# A minibinder for a Paramecium HPt domain-containing protein

A methionine, with its long, flexible, sulfur-bearing side chain, sits on a helix of the target, an HPt domain-containing protein from Paramecium.

Target sequence: MSNHFPQESYDIFDVQTALEYLPDETMVKGAITLFLTYFQDGEGFDELINLYEKGGWQLVGTPAYLKFEQLAHSIKGSCRYLALHRLEKKLELLQFFIRDGKEIQVASILNEVLEQCPYAQRAVLKYMEMPDEKVRHYKFVSPFYDVYGNVHICHKLNYTFQKQKNKMSAIHHKQPYQQQIINCTDQDQCNIF

Starting binder: ESFVESFEKFIEKIKKRYPDLDEDVQKKFDEFLDKIEEGEIQNDEEKQEEVATELLKLVFSLD

The two are predicted to dock like this:
């Protein structure tokens, strides 16, 4: 498979198309508010990871399958109506592979979904002109997965949003140096940051 | 355009897009329409956002 198809998703947040799907800006902002709840700890994207790792979803019709498929479906619907084209396309593939029981493809595409999440989140936050103080109420979690599948960046971004505590003094200056390569080799140690 | 008008237009659009909705879903849409016509909701931005959010959750699950 070539990369010929990814070029069709040109926009992170296509506001004009969202306004064609939803009746007005009030409904667009409502949909954004709902979309942002998927970034809270233990919700949405974190729960997708949990449901995948828990297993059992591979057998269609079980409670595990229904939970996993329905959550992916709901997040995809949110992305579709908001015209978050890049994220929507990844969630569409995720839903397809969940329904087809393709465990390896589900893991691969879930990583791609999580890679697109911060771009979509930043775009909708910019549209809302939401101040940093309100963003903290959504418990922003940006679950970036590196090539090894570790979720490190979301915890740092969560701490960055609470920077008024200033507990990241000299230590937070190290994030560009060890670019999480070394920290990702030990899953138990990744939560120390 | 008022919140009620926008809300009603959106529900009508969804009903056209999904003509074979289950009776339970149709009943929920009717309940939403009843709610948005209440004077309390028409004048309360916070309640309007709550009702819109619940409607969007339902709609996003249809696709």
């Amino acid at each position: 498979m070539s990369n010929h198809f990814p070029q069709e998703s040109y926009d992170i947040f296509d506001v004009q198309t969202a306004l064609e799907y939803l009746p007005d800006e009030t409904m667009v902002k409502g949909a954004i508010t709902l979309f942002l709840t998927y970034f809270q700890d233990g919700e949405g994207f974190d729960e997708l990871i949990n449901l995948y790792e828990k297993g059992g979803w591979q057998l269609v019709g079980t409670p595990a399958y229904l939970k996993f498929e329905q959550l992916a479906h709901s997040i995809k619907g949110s992305c579709r109506y908001l015209a978050l084209h890049r994220l929507e396309k990844k969630l569409e593939l995720l839903q397809f592979f969940i329904r087809d029981g393709k465990e390896i493809q589900v893991a691969s595409i879930l990583n791609e979904v999580l890679e697109q999440c911060p771009y979509a989140q930043r775009a909708v936050l910019k549209y809302m002109e939401m101040p940093d103080e309100k963003v903290r109420h959504y418990k922003f979690v940006s679950p970036f997965y590196d090539v090894y599948g570790n979720v490190h960046i979301c915890h740092k971004l969560n701490y960055t949003f609470q920077k008024q505590k200033n507990k990241m003094s000299a230590i937070h200056h190290k994030q560009p140096y060890q670019q999480q390569i070394i920290n990702c080799t030990d899953q138990d140690q990744c939560n120390i940051f | 355009e008022s919140f009620v008008e926008s809300f009603e237009k959106f529900i009508e659009k969804i009903k056209k897009r999904y003509p074979d909705l289950d009776e339970d879903v149709q009943k929920k849409f009717d309940e939403f329409l009843d709610k948005i016509e209440e004077g309390e909701i028409q004048n309360d931005e916070e309640k309007q956002e709550e009702v819109a959010t619940e409607l969007l959750k339902l709609v996003f699950s249809l696709d």

That methionine is the target's M27, part of a mostly helical site edged by a loop from L22 to D24. All structures and outcomes here are computed, with designs judged at their modelled interfaces rather than measured. Each variant is made from the running best and compared with it.

## Binder helices 1 and 4

What does F10Y/F60L do? It ranks lower than the starting design. The substitutions add a hydroxyl to a ring in helix 1 and replace a ring in helix 4 with a smaller side chain. Neither the start nor this variant can be placed reliably on the target, so contacts cannot explain the drop.

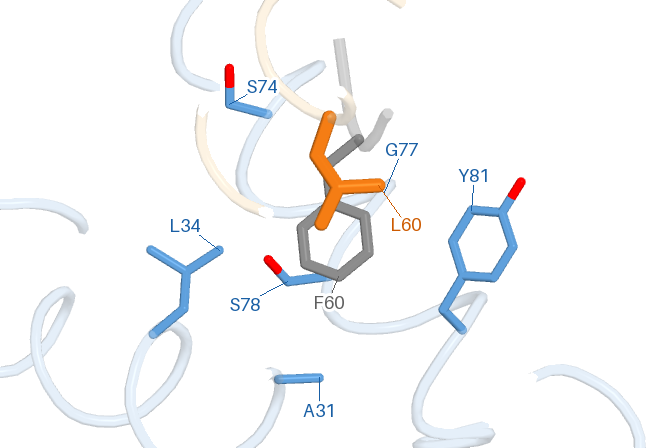
F60L is shown near target L34, S78 and Y81, with the old side chain gray, the new one orange and target residues blue. Each close-up shows one of several predicted models, with close polar atoms joined by dashes; the description keeps to bonds found in a majority of the models.

How does L56K/F60L fare? Predicted affinity falls. Helix 4 trades a hydrophobic leucine for a charged lysine and again loses its ring, while the pose remains uncertain. Both variants so far contain F60L, but neither isolates its effect.

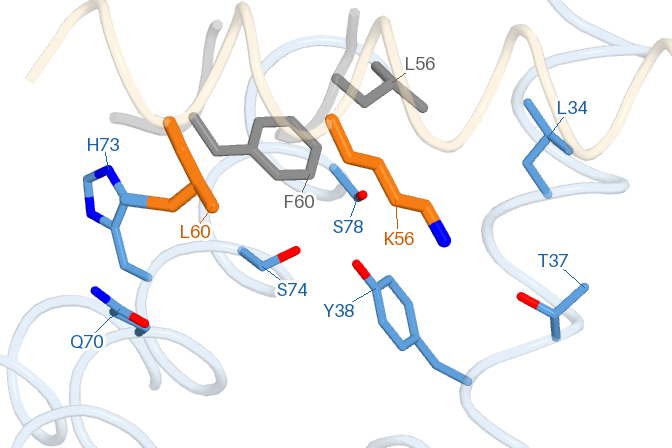
L56K/F60L is shown near target L34, H73 and S74, with the old binder laid onto the new pose.

What follows from I14V, in helix 1? The rank is about the same. Valine keeps isoleucine's branched, hydrophobic character with one carbon fewer, which may be why little changes, though there is no dependable pose to check.

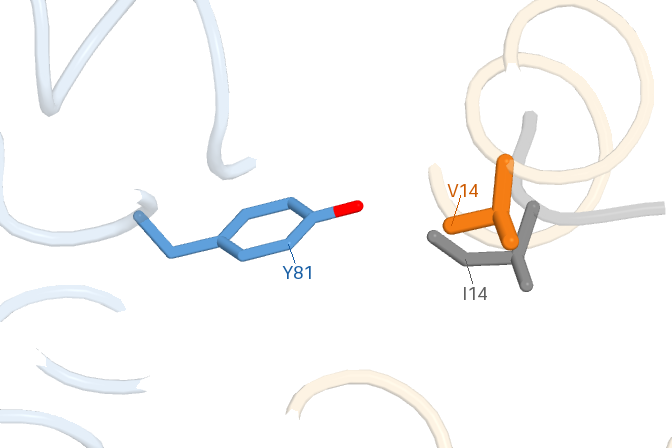
I14V is shown beside target Y81.

And R17K, further along that helix? Predicted affinity holds roughly steady. Lysine preserves the positive charge, and the binder's placement is still unresolved. The start remains the running best.

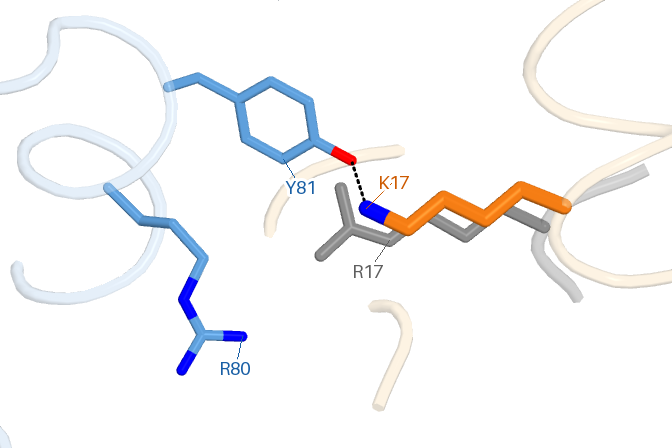
R17K is shown with target R80 and Y81.

What happens with K13R/K57Y? This variant ranks lower. Helix 1 keeps a positive charge, while helix 4 exchanges one for an aromatic ring. Without a trustworthy pose, the loss cannot be traced to a contact or to either substitution.

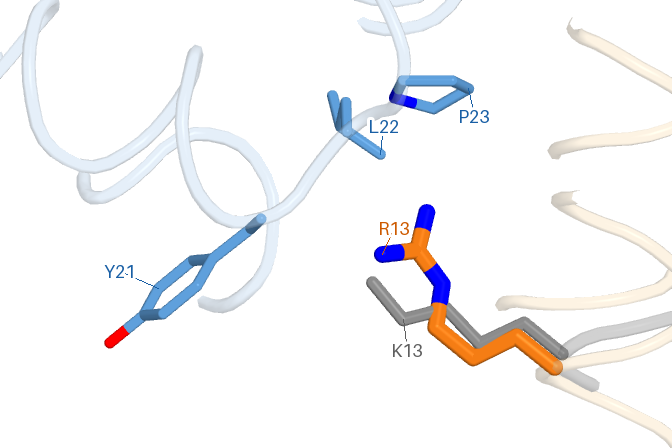
K13R is shown near target Y21, L22 and P23, with the old binder laid onto the new pose.

Where does F60N/S61Y land? It ranks below the start. In helix 4, a hydrophobic ring gives way to a polar amide, and its small neighbour becomes bulky. Every variant so far that removes the binder's F60 ranks lower, which suggests the ring is useful, but each has a second substitution and an uncertain pose.

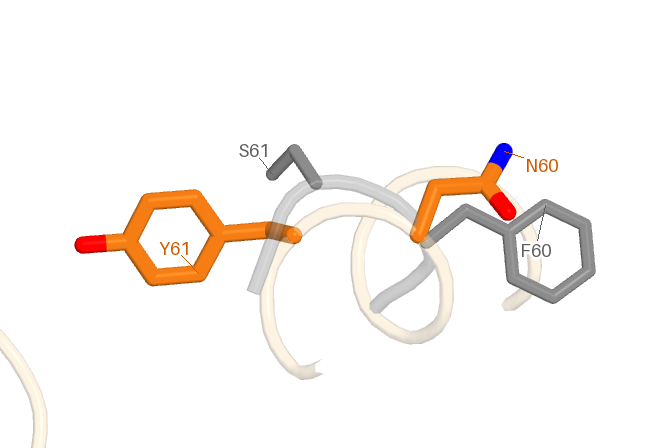
F60N/S61Y is shown with the old binder laid onto the new pose and no target residue close enough to draw.

## The binder's ends

What does E1M/D63P do at the ends of the chain? Predicted affinity rises, and this variant becomes the running best. The binder, previously hard to place, now takes a well-defined pose. Its M1 makes no consistent target contact, and its P63 only grazes target H73, so direct contacts explain little.

Both substitutions remove a negative charge from an acidic binder, and proline also restricts the backbone. Either effect might help, but the credit belongs to the pair.

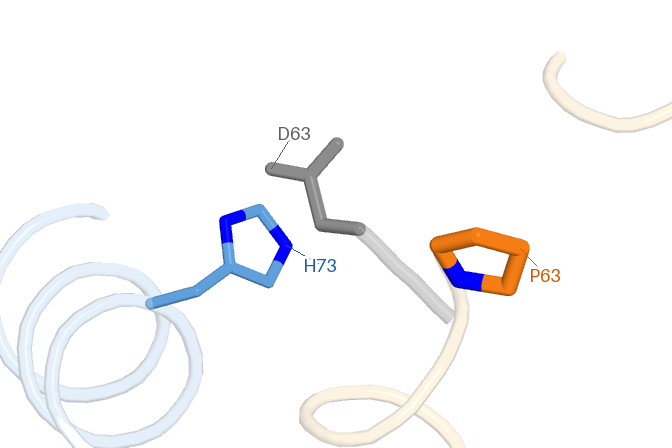
D63P is shown near target H73, with the old binder laid onto the new pose.

## Around target M27 and G30

How does T53D, in helix 4, compare? It ranks lower than the new running best. The binder's T53 hydrogen-bonds to the backbone of target G30 and rests against G30, T33 and L34. With aspartate, the pose becomes uncertain. Glycine lets a partner come close to the backbone, and a charged carboxylate probably suits that tight spot less well than threonine's hydroxyl and methyl groups.

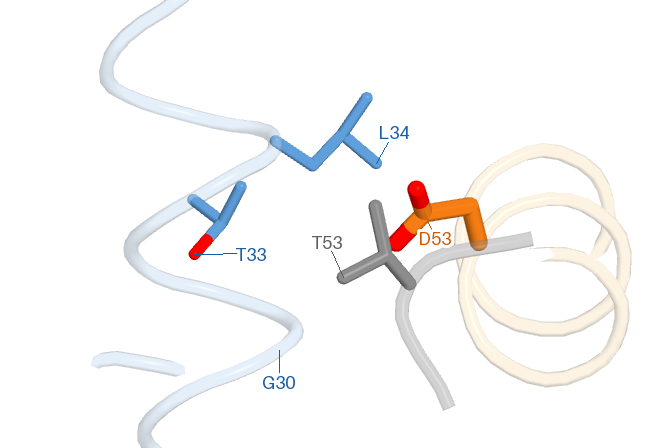
T53D is shown with target G30, T33 and L34.

What is the effect of F10I, in helix 1? Predicted affinity falls sharply. The binder's F10 lies against target L22, M27 and Y81, linking the loop to the helical parts of the site. With isoleucine, no reliable pose remains. Hydrophobicity alone seems insufficient here: the shorter, branched side chain probably cannot span the surface that the flat ring covers.

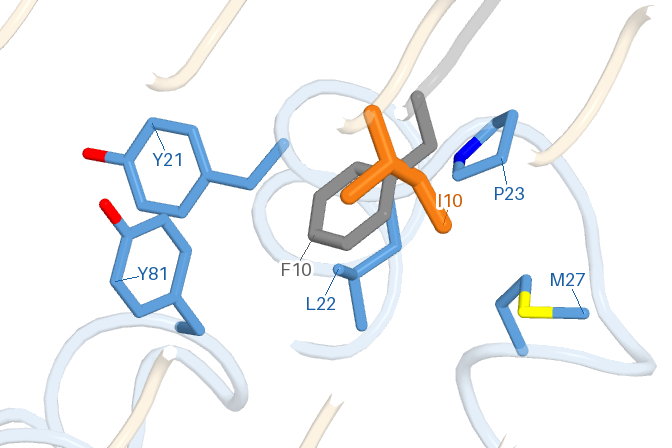
F10I is shown among target Y21, L22, P23, M27 and Y81.

What about L56F, in helix 4? It ranks far higher and joins E1M/D63P in the running best. The binder's L56 touches target M27, G30 and A31, and phenylalanine keeps these contacts while also reaching L22. The small G30 and A31 plausibly leave a hollow that the larger ring fills better.

The gain may extend beyond this position. Binder M1 now meets target P23, binder S6 hydrogen-bonds to that proline's backbone, and binder F7 settles against target M27. Binder A52 loses its contact with M27.

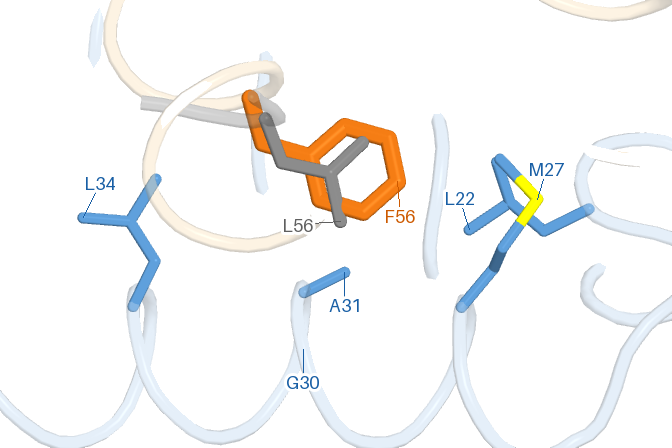
L56F is shown with target L22, M27, G30, A31 and L34.

## Along target T26 to L34 and across to Y81

How does E49T/T53N fare in helix 4? Predicted affinity falls steeply. The binder's E49 lies along target T26 and K29, whereas the shorter threonine only brushes T33. At binder position 53, asparagine loses the hydrogen bond to target G30 and merely skims G30, T33 and L34.

Helix 1 contacts shift too. Binder M1 leaves target P23, and binder F3 leaves target D24 and T26. Binder S6, F10 and I14 gain contacts with target D24, P23 and Y81, respectively, but these apparently do not compensate.

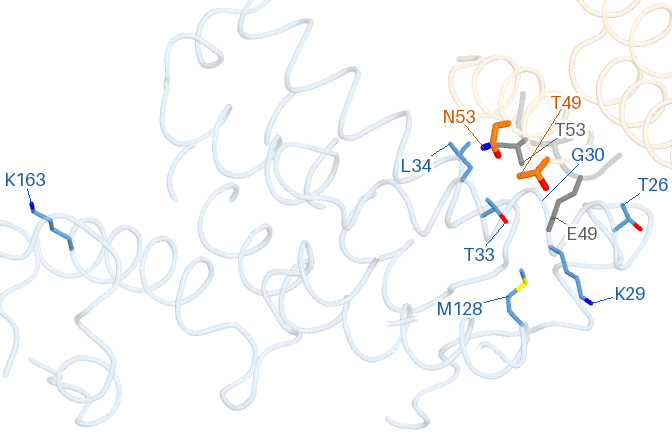
E49T/T53N is shown near target T26, K29, G30, T33 and L34.

What does T53N do alone? It also ranks far lower, so this substitution is enough for a large loss. Asparagine still touches target L34 but gives up both the packing and the hydrogen bond at G30. Around the target's loop, binder S6 switches its hydrogen bond from P23 to D24. Binder K9 and F10 gain contact with target P23, binder M1 loses it, and binder F3 leaves target D24.

Asparagine is neutral, so charge cannot be the whole problem at this position. Together with T53D, the result suggests that threonine's compact shape and hydroxyl placement are what suit target G30.

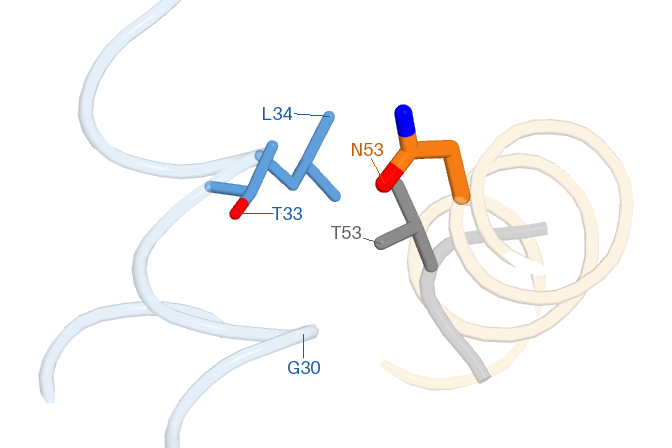
T53N is shown with target G30, T33 and L34.

Where does E49T/F60Y place? It ranks lower than the running best. Binder T49 keeps contact with target K29 but loses T26. Binder Y60 retains phenylalanine's contacts with target L34, G77, S78 and Y81, and adds packing and a backbone hydrogen bond with S74.

Elsewhere, binder E45 gains a salt bridge to target K29, while binder S6 loses its hydrogen bond to target P23. Added polar contacts therefore need not raise predicted affinity. The lost contacts or the cost of burying a hydroxyl may outweigh them, but neither substitution is tested alone.

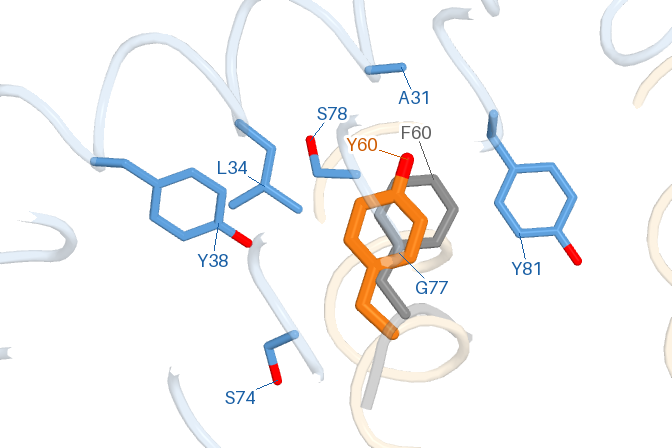
F60Y is shown near target L34, S74, G77, S78 and Y81.

## Behind and beside the binder's contact face

What changes with V51A, in helix 4? The rank hardly moves, and the substitution is not carried forward. Neither valine nor alanine makes a lasting target contact here, which fits the result. Binder A52 regains its contact with target M27, to no clear benefit.

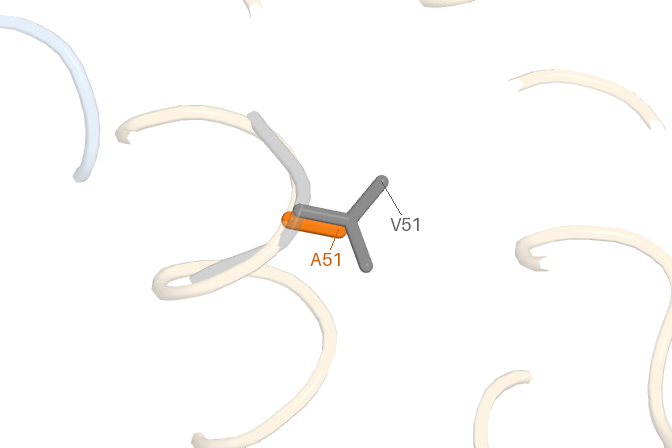
V51A is shown with no target residue close enough to draw.

How does K9A/I36S, in helices 1 and 2, turn out? Predicted affinity falls a long way. Neither original residue touches the target consistently, yet the variant has no dependable pose, so interface contacts do not explain the loss. A small polar serine in place of isoleucine might weaken the binder's own core, although K9A could also contribute.

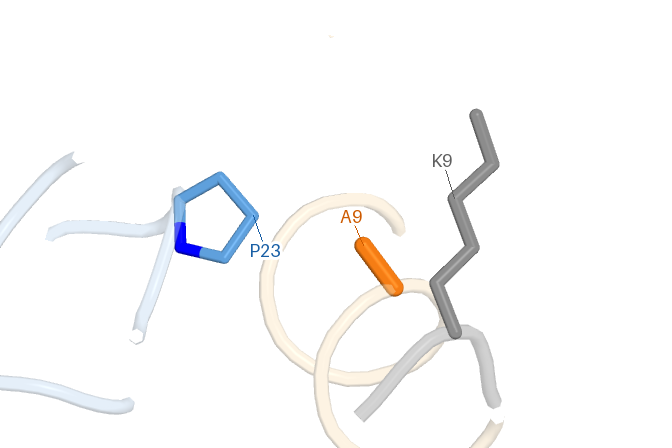
K9A is shown near target P23, with the variant laid onto the earlier design's pose.

## The whole interface

The best design overall carries E1M/L56F/D63P. It ranks far higher than the start, and its interface is predicted with confidence.

Final binder: MSFVESFEKFIEKIKKRYPDLDEDVQKKFDEFLDKIEEGEIQNDEEKQEEVATELFKLVFSLP

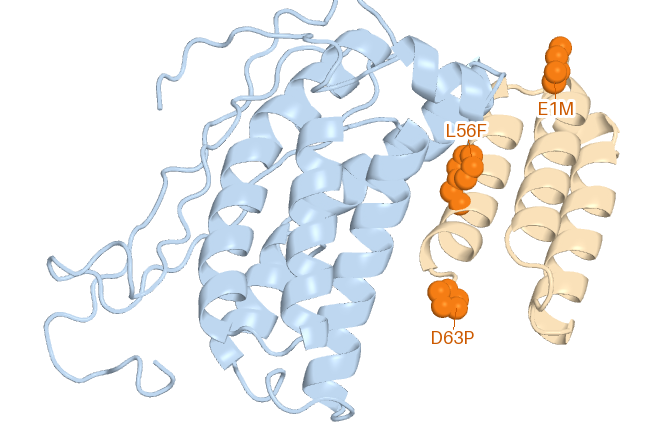
The final complex is shown with the target pale blue, the binder pale orange and the side chains changed by E1M/L56F/D63P as orange spheres.

The predictions favor a binder that lays aromatic rings across this target's hydrophobic surface. Phenylalanine does far better than leucine at binder position 56, over target L22, M27, G30 and A31. It also does far better than isoleucine at position 10, against target L22, M27 and Y81. At position 53, the predictions favor a compact threonine that hydrogen-bonds to the backbone of target G30.

Binder F60, against target L34, G77, S78 and Y81, looks worth keeping, as does the long side chain of binder E49 beside target T26 and K29. That evidence comes only from paired substitutions, as does the support for M1 and P63 at the binder's ends. Binder F3 and F7 also meet target M27, and binder S6 bonds to the target's loop, but these positions are untested.

The modelled results argue against aspartate or asparagine at binder position 53 and against trading the rings at 10 and 56 for smaller aliphatic side chains. They also call for care with residues that may support the binder's fold, even when these make no lasting contact with the target.